# Nanobody variants against RimP

The target was ribosome maturation factor RimP from Corynebacterium.

Target sequence: MAFPSEQTLKNFLEPLVAERGLDVEQIKTTKAGKKSQVAIRLDGDVRPNSDVLEEMSRTIGDAFDAAEEAGELNFGAGYTLEISTPGVDLPLSEPRHFRRNRGRKIKSSQGEFRIGALSDDEVNVIVVTSARDIAKVQVQRLENLVGSVVEIEFAPAPVVEQDIVELSFEAAKELEAED

Starting nanobody, numbered sequentially along the chain: QVQLQESGGGLVAAGGSLRLSCAASGNIRRIFAMGWYRQAPGKERELVASITVNGRTNYADSVKGRFTISRDNAKNTVYLAMASLKPEDTAVYYCAAQKKLLLGRPLDNLADPDYWGQGTQVTVSS

All structures and binding effects described here came from computation rather than experiment.

## Leu102Glu and Leu107Gly

Both replacements fell in the nanobody's CDR3. Leu102 only grazed target Asp133, Ile134 and Val160, whereas Leu107 packed against Val160, Asp163, Ile164 and Leu167 and made a backbone hydrogen bond to Asp163.

The calculation disfavored the variant and found no reliable pose, so the starting sequence remained the working design. Glycine may have emptied a largely hydrophobic patch, or glutamate may have been repelled by Asp133; the two effects could not be separated.

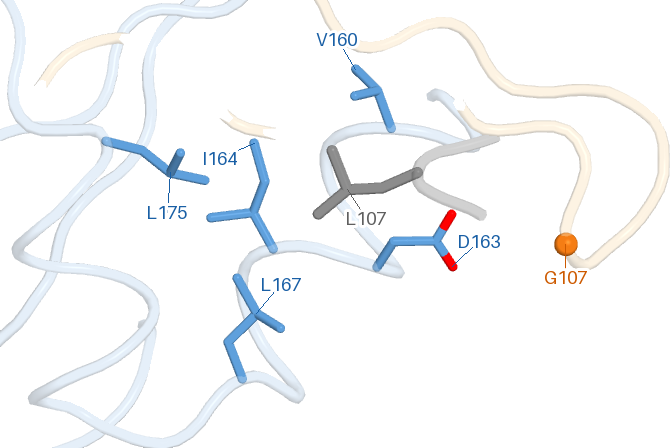
Leu107Gly overlaid on the earlier pose near Val160, Asp163, Ile164 and Leu167, with the old side chain gray, the new one orange and target residues blue. Here and below, any dashes link polar atoms that lie close in one sampled model; the text follows the consensus of the predictions, so the two can differ.

## Pro106Leu

Pro106, also in CDR3, rested against Val159 in a target helix. The leucine variant was inferior by the score and was set aside. It could not be docked with confidence. Leucine is hydrophobic enough for this neighbor, so perhaps proline's compact shape or its restraint on the loop mattered more.

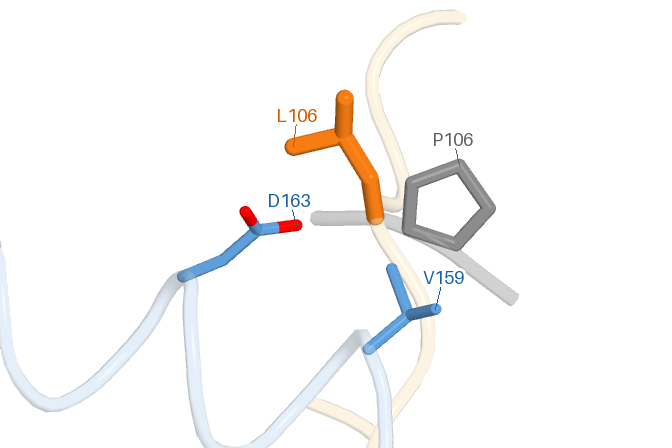
Pro106Leu superimposed on the earlier pose, with target Val159 and Asp163.

## Leu110Glu

Leu110 in CDR3 had no persistent contact with the target. Glutamate here was predicted to stabilize the complex, and the variant became the working design.

Glu110 made no steady contact either, but the interface shifted. Binder Phe32 gained packing on target Val160, Asn54 gained Asp163, and Val53 exchanged Glu174 for Leu167. Arg30 stopped packing on Glu178, and Leu107 lost its hydrogen bond to Asp163. The benefit was presumably indirect, perhaps through the conformation of CDR3.

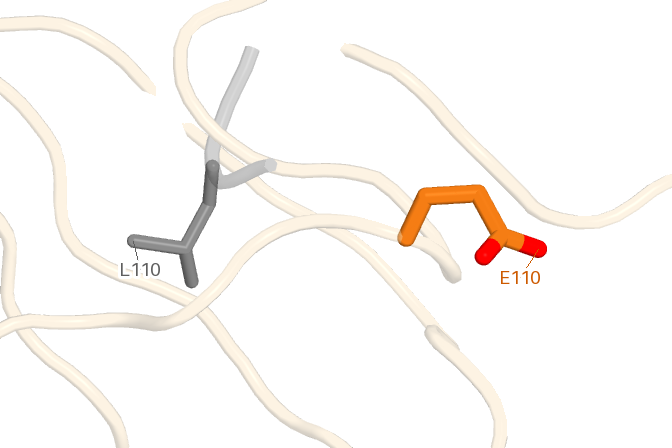
Leu110Glu, with the old binder laid onto the new pose and no target residue near enough to draw.

## Leu101Tyr

Leu101 in CDR3 packed on Ala135 in a target strand, and the two residues were hydrogen-bonded backbone to backbone. Tyrosine was strongly disfavored by the calculation and was not kept. No credible pose emerged. A large, rigid ring may not have fitted where the two backbones approached so closely.

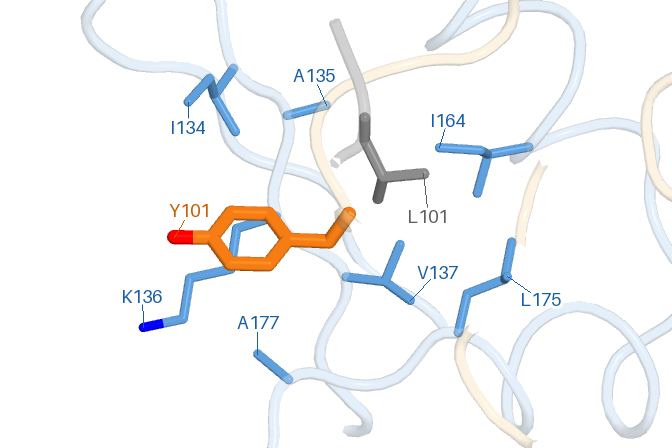
Leu101Tyr overlaid on the earlier pose, near target Ala135, Val137, Ile164 and Leu175.

## Leu101Val

This variant put a smaller residue in place of the same leucine against target Ala135. It was far inferior by the score, and Leu101 stayed. The binding mode was again uncertain. Valine is shorter and branches next to the backbone, so the two results together suggested a need for leucine's particular reach and shape.

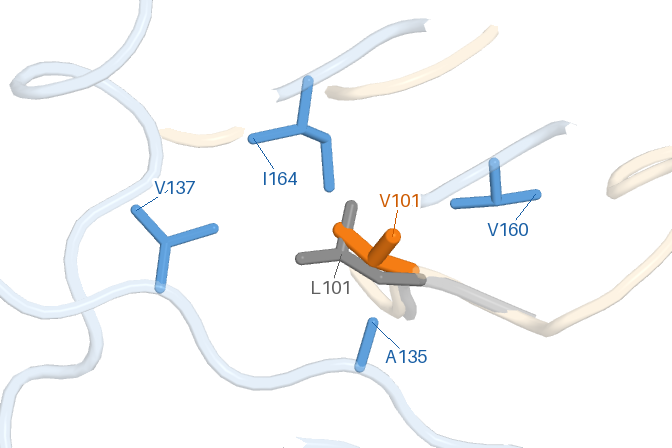
Leu101Val with target Ala135, Val137, Val160 and Ile164.

## Arg56Leu

In the working design, Arg56 of CDR2 lay against target Val159 and Asp163 and formed a salt bridge with the aspartate. Leucine was predicted to destabilize the complex severely and was discarded. The model gave no dependable pose. The likeliest cause was loss of the charge pair, since leucine could offer packing to Val159 but nothing to a carboxylate.

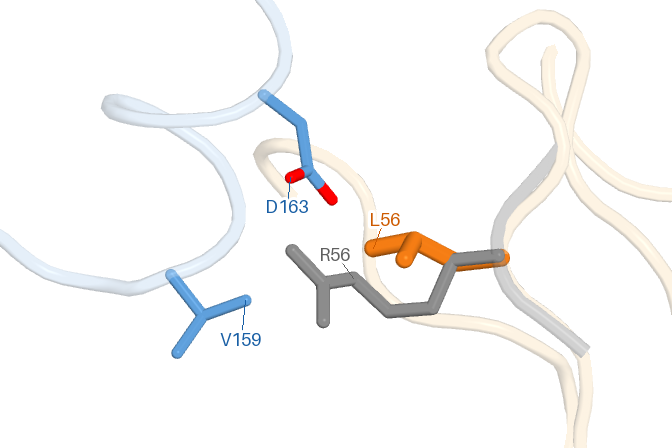
Arg56Leu placed on the earlier pose beside target Val159 and Asp163.

## Ile31Ser

Ile31 in CDR1 made only glancing contact with target Leu175. The calculation heavily disfavored serine, leaving the working design unchanged. The variant had no well-defined pose, and so light a contact did not explain the penalty. The isoleucine may have supported the loop's own structure.

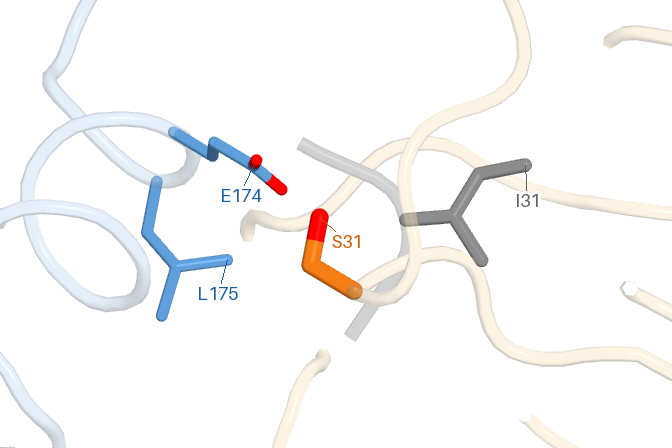
Ile31Ser near target Glu174 and Leu175.

## Leu103Tyr

Leu103 in CDR3 sat among target Ser130, Asp133, Ala135, Pro158 and Val160, its backbone hydrogen-bonded to that of Asp133. By the score, tyrosine was much inferior, and the leucine was retained. No trustworthy pose was obtained. This niche between strand and helix was probably too confined for an aromatic ring.

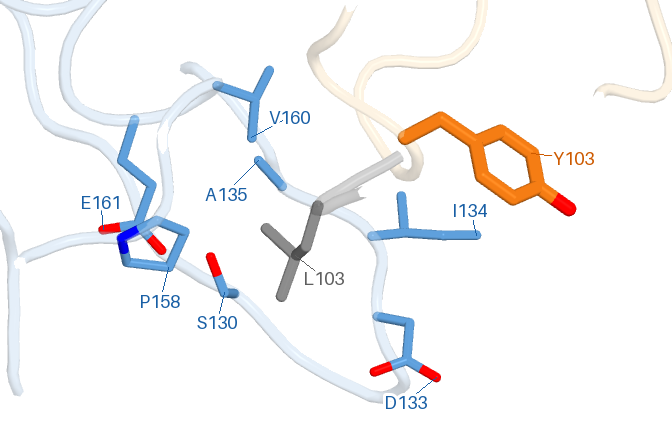
Leu103Tyr superimposed on the earlier pose among target Ser130, Asp133, Ala135, Pro158 and Val160.

## Arg30Gly

Arg30 in CDR1 packed on target Leu175 and shared a backbone hydrogen bond with Glu174; its original salt bridge to Glu178 was already gone. Glycine was favored by the calculation and entered the working design.

Gly30 lost the packing but kept the hydrogen bond, which needs no side chain. Binder Arg29 gained a hydrogen bond to the backbone of target Lys173, and Lys100 began packing on Ile134. Glycine's flexibility may have let CDR1 settle more comfortably against the end of the target chain.

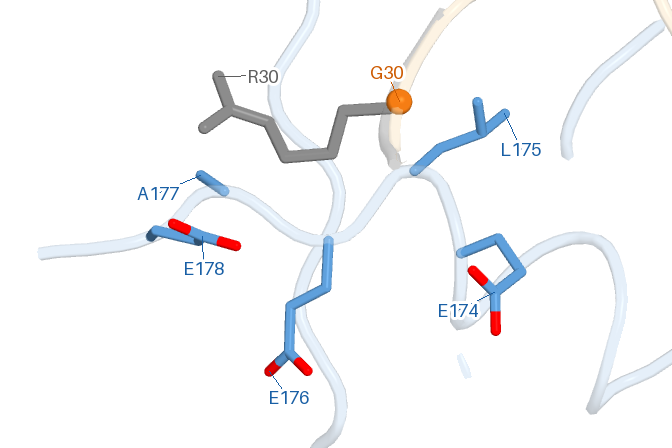
Arg30Gly alongside the target stretch from Glu174 to Glu178.

## Thr52Val

Thr52 in CDR2 just brushed target Asp163. Valine, which has a methyl in place of the hydroxyl, was superior by the score and was carried forward.

Its contact with Asp163 was equally marginal, while Gly30 lost its hydrogen bond to Glu174 and Arg56 stopped packing on Asp163. The contacts therefore did not account for the gain, which might have come from packing within the nanobody.

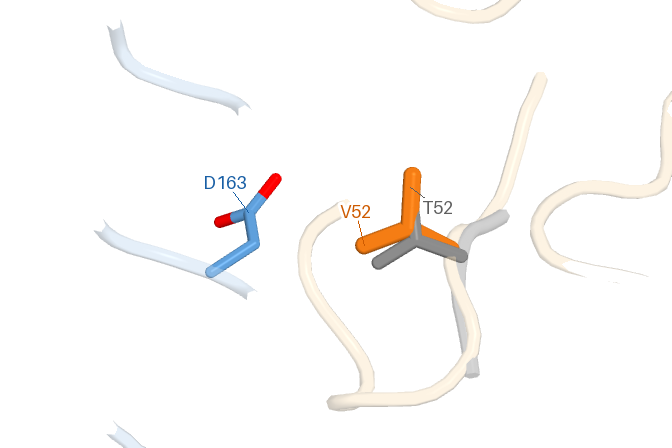
Thr52Val next to target Asp163.

## Asn54Ser and Pro113Ile

Asn54 in CDR2 hydrogen-bonded to target Asp163 and packed on Asp163 and Leu167. Pro113 in CDR3 had no lasting target contact. Together the replacements were predicted to stabilize the complex, and both joined the working design.

Ser54 hydrogen-bonded to and packed against both Asp163 and Glu166, giving up Leu167, while Ile113 made no steady contact. Gly30 recovered its bond to Glu174, and Leu103 gained packing on Val160 while losing Ile134 and Glu161. A small hydroxyl plausibly suited the neighboring carboxylates, but neither replacement was tested alone, so neither could take the credit.

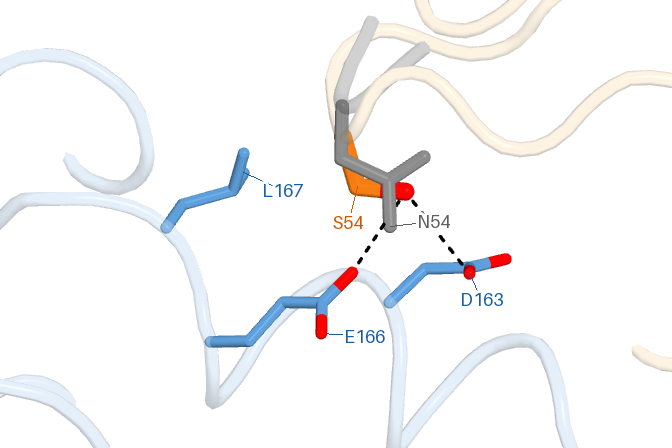
Asn54Ser with target Asp163, Glu166 and Leu167.

## Leu101Val and Leu103Asn

By now Leu101 packed on target Leu175 as well as Ala135, and Leu103 occupied its niche among Ser130, Asp133, Ala135, Pro158 and Val160. The calculation disfavored the double replacement, and both leucines stayed.

The backbone hydrogen bonds to Ala135 and Asp133 survived, but Val101 no longer reached Leu175 and Asn103 lost all of the leucine's packing. Backbone pairing apparently needed hydrophobic support. Valine had been costly on its own in an earlier background, so the asparagine's share of the penalty was unclear.

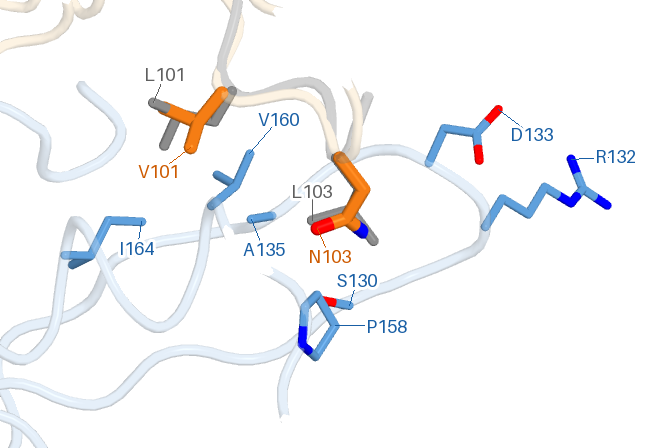
Leu101Val and Leu103Asn with target Ser130, Asp133, Ala135, Pro158, Val160 and Ile164.

## Ile28Thr

Ile28 in CDR1 did not consistently touch the target. Threonine left the score essentially unchanged and was not adopted. It made no regular contact either, consistent with a position that contributed little to the modelled interface.

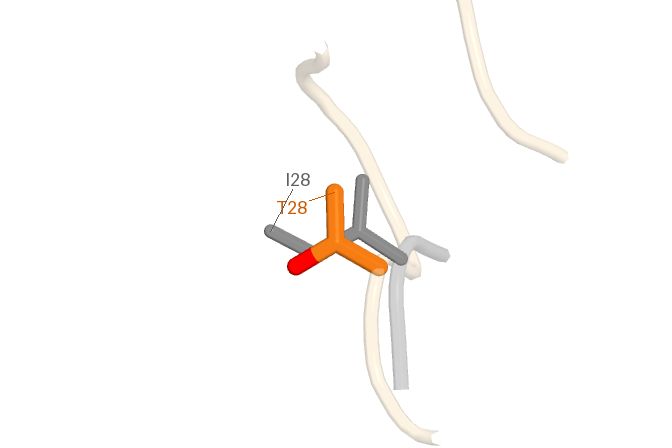
Ile28Thr, with no target residue close enough to be shown.

## Phe32Arg

Phe32 in CDR1 packed against target Val160, Asp163 and Leu175. A large destabilization of the complex was predicted for arginine, and the phenylalanine remained.

Arg32 kept only Val160 and formed no salt bridge with Asp163. Gly30 lost its bond to Glu174, and new packing of Ser54 on Leu167 and Leu101 on Val160 did not compensate. Despite the nearby acid, this spot seemed to call for a broad nonpolar face.

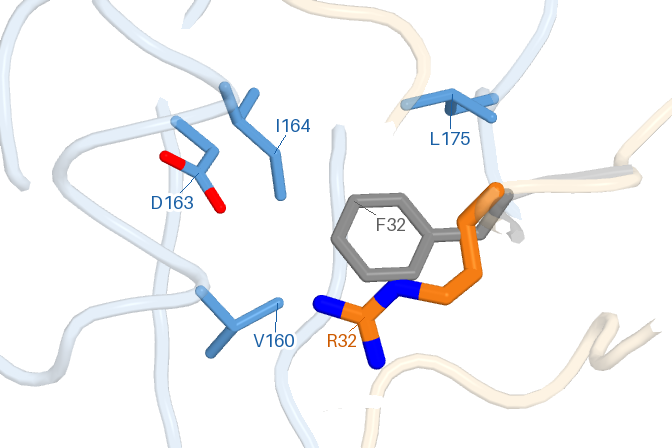
Phe32Arg among target Val160, Asp163, Ile164 and Leu175.

## Ser54Pro

Ser54 packed against target Asp163 and Glu166 and hydrogen-bonded to both. The proline variant was inferior by the score, so serine was kept.

Pro54 packed on Asp163 and Leu167 without either hydrogen bond, and Leu103 lost Val160. Unlike serine and asparagine, proline cannot donate a hydrogen bond, which probably mattered beside these carboxylates.

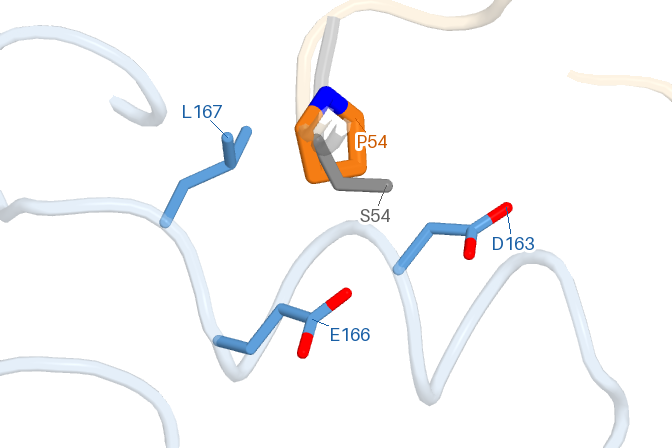
Ser54Pro beside target Asp163, Glu166 and Leu167.

## The final design and what RimP asks of a binder

The best design combined Arg30Gly, Thr52Val, Asn54Ser, Leu110Glu and Pro113Ile. It was far superior to the start by the score, although its predicted interface was only moderately confident.

Final sequence: QVQLQESGGGLVAAGGSLRLSCAASGNIRGIFAMGWYRQAPGKERELVASIVVSGRTNYADSVKGRFTISRDNAKNTVYLAMASLKPEDTAVYYCAAQKKLLLGRPLDNEADIDYWGQGTQVTVSS

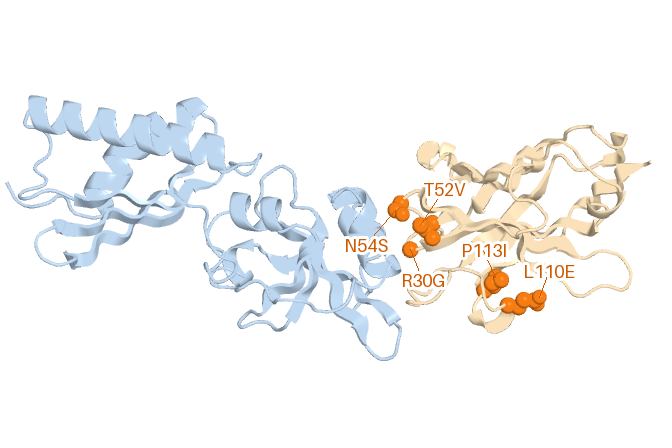
The final complex, with the target pale blue, the binder pale orange and side chains that differ from the start as orange spheres.

The predictions favored a hydrophobic center with polar partners for the surrounding acids. In CDR3, they preferred leucine at binder positions 101 and 103, packing against the target while pairing backbones with Ala135 and Asp133. Phe32 covered target Val160 and Leu175, with Val53 on Leu167 and Leu102 on Ile134 adding nonpolar contact.

On the target's acidic helix, the calculation favored a positive charge at binder position 56 for Asp163, and a hydrogen-bond donor such as Ser54 for Asp163 and Glu166. Near the target's C-terminus, Gly30 sufficed for backbone pairing with Glu174, while Arg29 formed salt bridges to Glu174 and Glu178 in the final model.

The predictions argued against tyrosine at 101 or 103, valine at 101, arginine at 32, proline at 54 and leucine at 56. They also favored keeping Ile31 and Pro106 despite their modest contacts, and Glu110 over leucine despite its having no steady contact, so positions that may shape the loops deserve attention alongside those that touch RimP.